Researcher: The target is a bacterial phosphohydrolase, with this sequence: MKNNKHYAAVRRFYGDRRAARSGALLISHIDEGLALLDEIGAPEQAKEAFCLHPLVQDDSALLAALASASLFAESQPDPVVVLLAMEYRRVANDYLAHHCEGADDAIALSCVDEVNQMLIADKIQNRKDFERFHLGKHADSDKLQLYFGNWLRRLGVSEERYAQLCERVGPAHG

The starting minibinder is: DDDKDEDKDEDDDEELKKIFKDIDDEVHRFILKALKKGRNSGDSEYVKKYIKKVLKLLLKALKLLK

Predicted starting complex, target first:
Amino acid sequence: MKNNKHYAAVRRFYGDRRAARSGALLISHIDEGLALLDEIGAPEQAKEAFCLHPLVQDDSALLAALASASLFAESQPDPVVVLLAMEYRRVANDYLAHHCEGADDAIALSCVDEVNQMLIADKIQNRKDFERFHLGKHADSDKLQLYFGNWLRRLGVSEERYAQLCERVGPAHG
Amino acid sequence: DDDKDEDKDEDDDEELKKIFKDIDDEVHRFILKALKKGRNSGDSEYVKKYIKKVLKLLLKALKLLK
């Protein structure tokens, strides 16, 4: 995966930037998510699209990526991979943390398995970082815990499976 | 961390949001069509047509920044 042009695109996009709260390199989210996708047996195109998703996720990122031509001129991403990343954007943005109201919140999934696999990897990795660096430290901790729980329940990831996947990624990612 | 800066630049931002909503809807409609036609037949050329439509909408968005 590290020699893949889609990984090169996100590596360039993130550079050496770090998350504000944890101090972790933003690229480590991708590396750990790729390890999770490997663990659940996701196909190559799901991993490629997972690499691209940060470049298209919010409106300003998508617009900046296209204005700089970095997404399409330098990276020349495969059309199917772009499609998967764009569908991921649609599904993920339909339920964000600030939309969370309760345990019975409705979450729509994609009809494309690769996109739902990307969601599994993203939400597991983000929950792992949240639990490691943020849980109990901020006023939003209860809401964020519920939010991640709602996603993983909707995606069919049990608490036991979540713990197993977190353990396997910790030693093997990198 | 989830509170976006609501500093606003309203009319252009609203038009950009509408364009991105249209893009999201086109992606969804395309996914539904692709599933009904089967993924494996001609999918590369079919997807290229879709990407060209998305690029056209994105070029429209770029004009609004100028």

Modeller: All the structures and outcomes here are computed, so each verdict comes from a predicted interface and none from an experiment.

Researcher: What does K4R do, early in the binder's first helix?

Modeller: Predicted binding is about the same. Neither lysine nor arginine makes a lasting contact with the target here, so the starting design remains the running best.

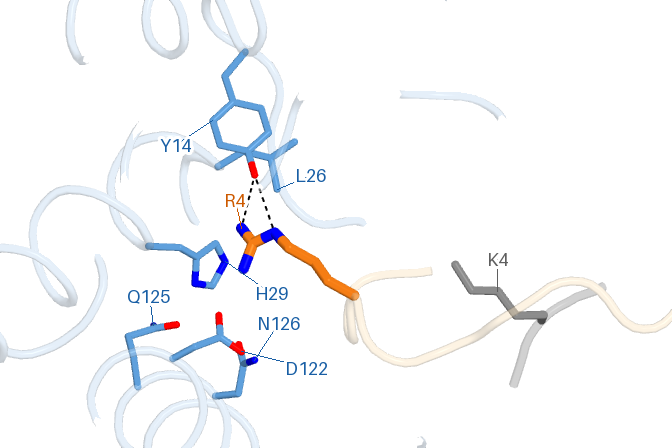
K4R, with the old binder overlaid on the new pose, the old side chain gray, the new one orange, and target residues including Tyr14, His29 and Asp122 blue. The close-ups each come from a single predicted structure, whose polar contacts are dashed; the text follows the consensus of the predictions, so the two can differ.

Researcher: And L59K, in the second helix?

Modeller: That design ranks higher and becomes the running best. Leu59 has no consistent partner on the target, and Lys59 only grazes the target's Leu66, which hardly explains the gain. A charged side chain may simply suit an exposed position better than a hydrophobic one.

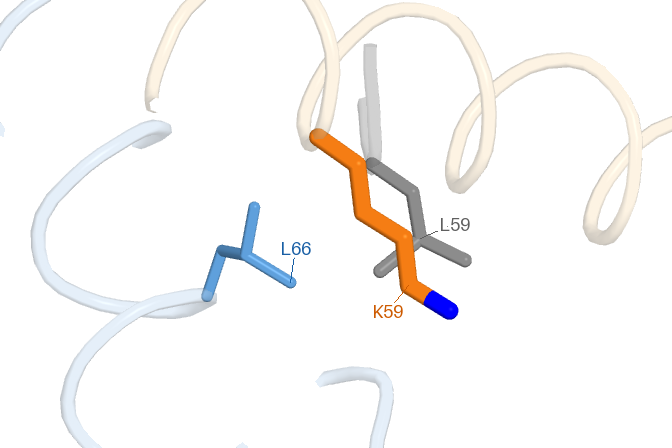
L59K beside the target's Leu66.

Researcher: With Lys59 carried forward, what about Y50K?

Modeller: Predicted binding is weaker. The binder's Tyr50, on the second helix, rests against the target's Leu83, whereas the lysine design cannot be placed reliably. A broad aromatic ring probably covers that leucine better than a flexible, charged chain.

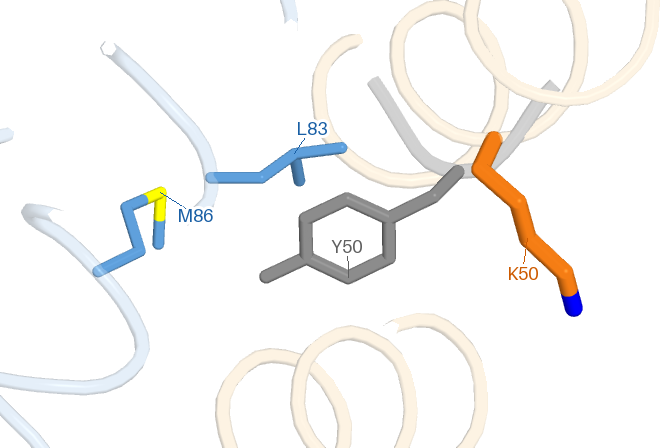
Y50K with target residues Leu83 and Met86.

Researcher: How does F20H fare, in the first helix?

Modeller: It ranks lower. The binder's Phe20 lies against the target's Asp59, Leu62 and Leu63, and with histidine the binding arrangement becomes uncertain. Histidine keeps a ring but is smaller and more polar, so it is likely a poorer partner for the leucines.

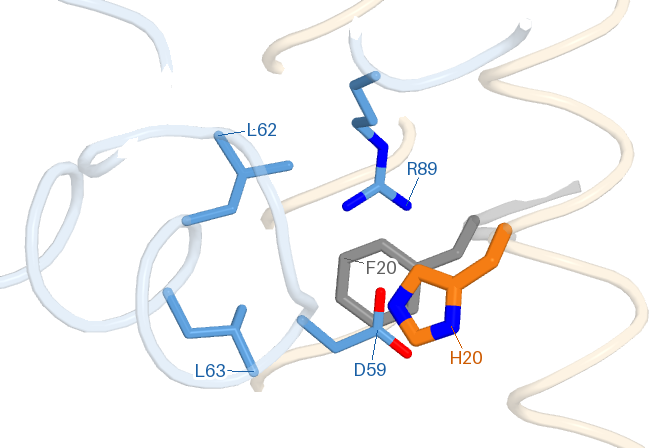
F20H among target residues Asp59, Leu62, Leu63 and Arg89.

Researcher: One turn along that helix, what happens with D24E?

Modeller: The prediction is for weaker binding. The binder's Asp24 forms a salt bridge with the target's Arg89 and leans on its Arg90. Glutamate preserves the charge, yet gives no dependable pose. Its extra methylene may carry the carboxylate beyond the spot where it pairs well.

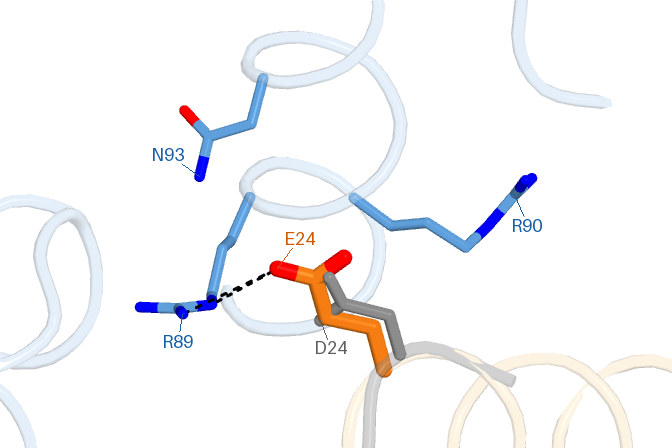
D24E with target residues Arg89, Arg90 and Asn93.

Researcher: What about G42A, in the loop between the binder's helices?

Modeller: This ranks lower, so glycine stays. Gly42 just brushes the target's Val80, while Ala42 has no persistent contact and the binder shifts position. A salt bridge appears between the binder's Arg39 and the target's Glu114, but is apparently not enough to compensate. Alanine might alter the loop's preferred shape without adding a contact of its own.

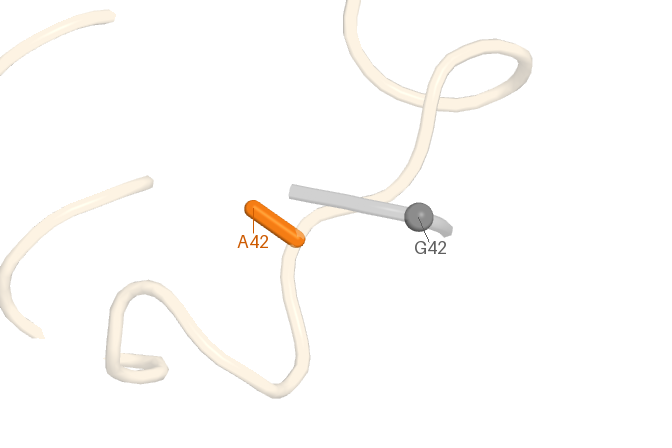
G42A, with the old binder overlaid on the new pose and no target residue near enough to draw.

Researcher: What comes of H28E/I51L, one substitution in each helix?

Modeller: Predicted binding is stronger, and both join the running best. The binder's His28 hydrogen-bonds to the target's Arg90; Glu28 stays against that arginine and forms a salt bridge. At binder position 51, isoleucine touches the target's Phe72 and Val82, while leucine touches Pro79 and Val82. Either charge pairing or a better nonpolar fit could help, but they arrive together, so neither can take the credit.

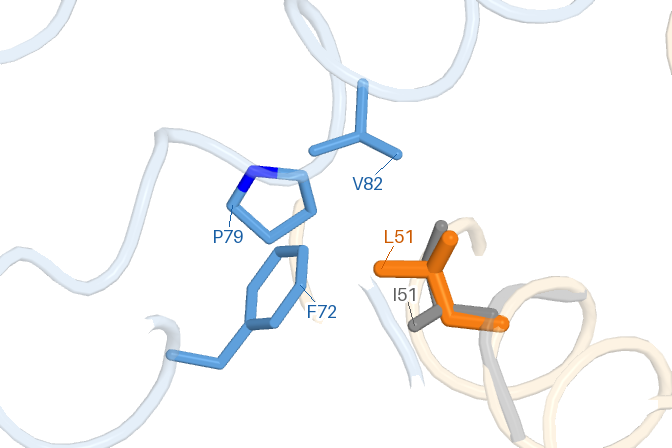
I51L with target residues Phe72, Pro79 and Val82.

Researcher: On that background, how does D24N do?

Modeller: It ranks far lower. Asn24 still lies against the target's Arg90, but the salt bridge to Arg89 disappears, and the binder's Val27 loses its contact with Arg90. Asparagine is about the size of aspartate but neutral. Taken with D24E, this suggests the position needs both a negative charge and a short reach.

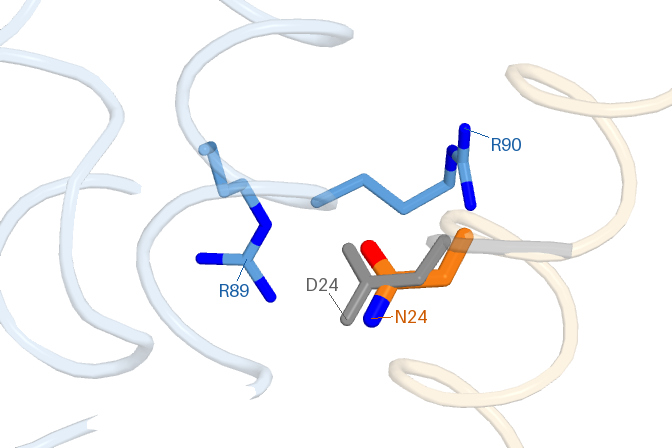
D24N beside the target's Arg89 and Arg90.

Researcher: Back in the loop, what does G42S do?

Modeller: The ranking is essentially unchanged, and the running best keeps glycine. In that design Gly42 has no regular contact with the target, and Ser42 only skims the target's Gln45 and Val80. Such glancing contacts seem to add little.

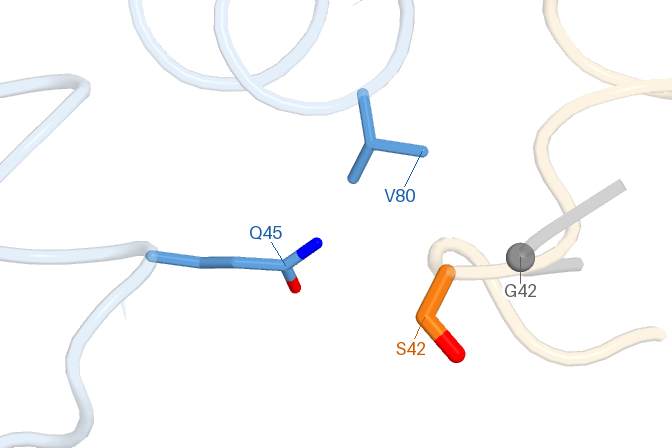
G42S with target residues Gln45 and Val80.

Researcher: And V47K, near the start of the second helix?

Modeller: Predicted binding is much weaker. The binder's Val47 nestles among the target's Pro79, Val80 and Leu83, and with lysine no trustworthy placement emerges. This patch is nonpolar, so a lysine would presumably have to shed water without finding an opposite charge, as well as fit a longer chain.

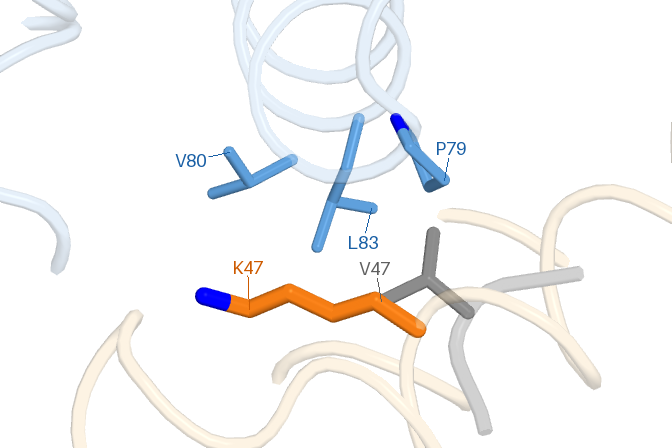
V47K among target residues Pro79, Val80 and Leu83.

Researcher: What is the result for F20D?

Modeller: It falls far below the running best. Phe20's fit against the target's Asp59, Leu62 and Leu63 gives way to an unresolved pose. Aspartate offers the leucines little nonpolar surface and may also repel Asp59. Together with F20H, that points to a need for a large hydrophobic side chain.

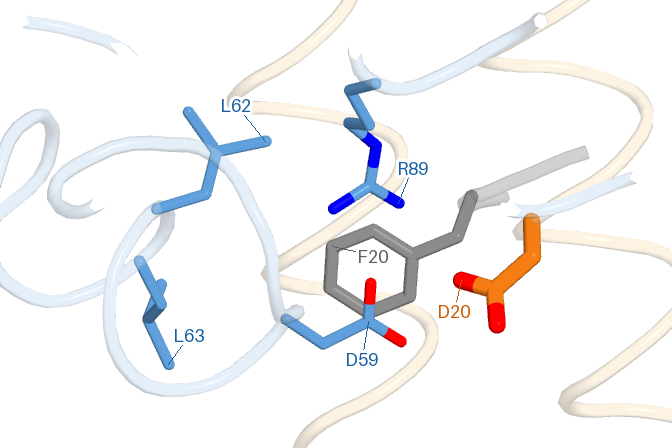
F20D with target residues Asp59, Leu62, Leu63 and Arg89.

Researcher: How about I23W/L65V?

Modeller: Binding is predicted to be far weaker. The binder's Ile23, on the first helix, sits against the target's Leu62, while Leu65, at the end of the second, lightly touches the target's Leu63. The substituted design has no convincing position on the target. Tryptophan may crowd the interface, or valine may shorten a contact and support the helix less well; their effects cannot be separated.

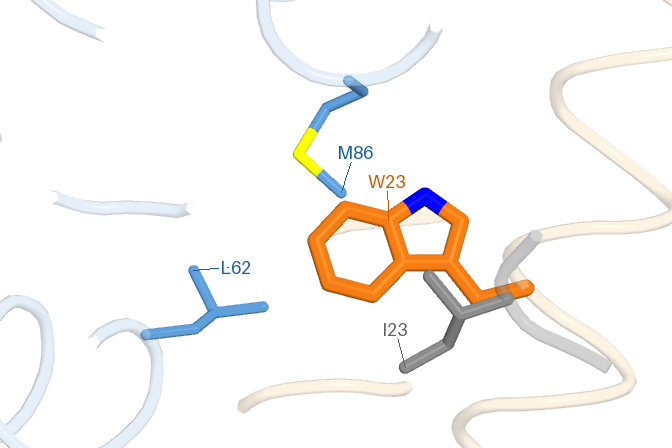
I23W beside the target's Leu62 and Met86.

Researcher: What happens with G42W?

Modeller: That design ranks far higher and is the new running best. Where glycine has no stable contact, Trp42 reaches from the loop to lie on the target's Leu83 and Val112. The binder's Leu62 also gains a contact with the target's Ala67. Since alanine ranks lower and serine changes little, the benefit probably comes from a ring large enough to reach this hydrophobic surface.

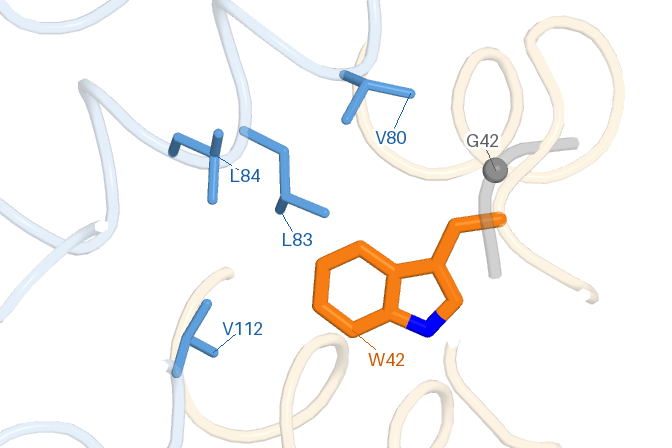
G42W with target residues Val80, Leu83, Leu84 and Val112.

Researcher: With Trp42 in place, what does F30Y do in the first helix?

Modeller: It weakens predicted binding. The binder's Phe30 presses against the target's Leu83, and Tyr30 does not hold that contact in this design. The only chemical difference is a hydroxyl, which may be awkward to accommodate in nonpolar surroundings.

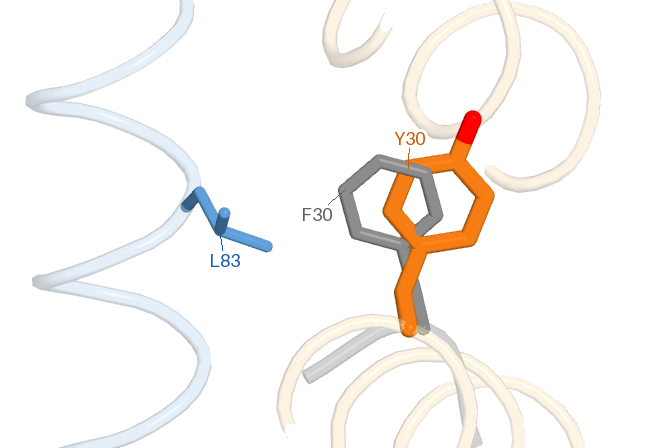
F30Y beside the target's Leu83.

Researcher: And L55K, midway along the second helix?

Modeller: It ranks about level, so Leu55 stays. The leucine contacts the target's Leu66, whereas lysine only brushes the target's Gln76. The contacts do not show why that trade is tolerated, though the position may lie near enough to the rim for the charge to remain in water.

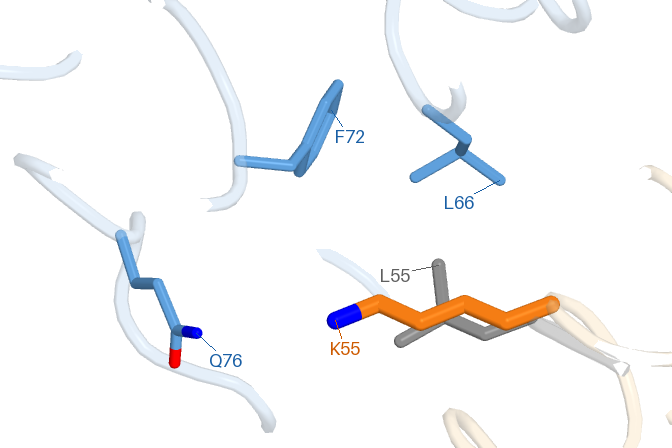
L55K with target residues Leu66, Phe72 and Gln76.

Researcher: What about F30Y/L62E?

Modeller: The pair ranks lower and is not kept. This time Tyr30 retains phenylalanine's contact with the target's Leu83. The binder's Leu62, late in the second helix, lies against the target's Leu63 and Ala67, while Glu62 merely grazes Leu63. The binder's Trp42 also picks up the target's Leu84. Lost nonpolar contact at position 62 could matter, but F30Y alone already ranks lower, so the glutamate's share is unclear.

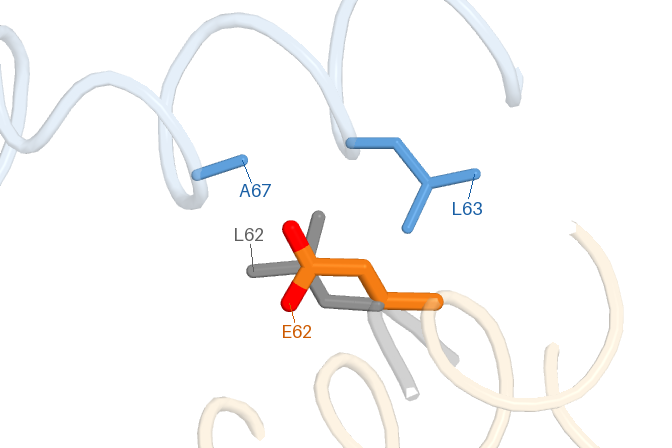
L62E with target residues Leu63 and Ala67.

Researcher: Which design is best overall?

Modeller: The one carrying H28E/G42W/I51L/L59K, which ranks far above the start and has a confidently predicted interface. Its sequence is: DDDKDEDKDEDDDEELKKIFKDIDDEVERFILKALKKGRNSWDSEYVKKYLKKVLKLLKKALKLLK

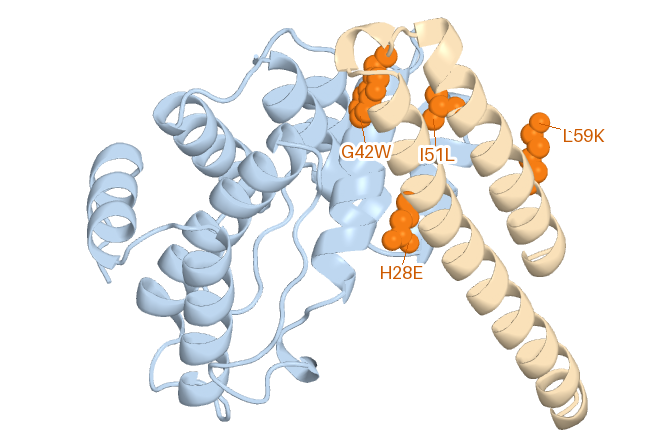
The whole final complex, with the target pale blue, the binder pale orange and the side chains of H28E/G42W/I51L/L59K as orange spheres.

Researcher: So what does this target want from a binder?

Modeller: The predictions favor hydrophobic cover over two patches, with acidic side chains facing the nearby arginines. Around the target's Pro79, Val80, Leu83 and Val112, that means a compact valine at binder position 47, phenylalanine at 30, tyrosine at 50 and a tryptophan reaching in from 42, with Ile31 and Leu51 alongside. At the target's Leu62, Leu63 and Ala67, it means the binder's Phe20, accompanied by its Leu58 and Leu62. The target's Arg89 is best matched by the short, charged Asp24, and its Arg90 pairs with Glu28, although that substitution's benefit is seen only together with I51L.

Binder positions 4, 55 and 59 accept a positive charge. The predictions argue against lysine at 47 or 50, polar or charged replacements for Phe20, a hydroxyl on Phe30, alanine at 42, the I23W/L65V pair, and lengthening or neutralizing Asp24.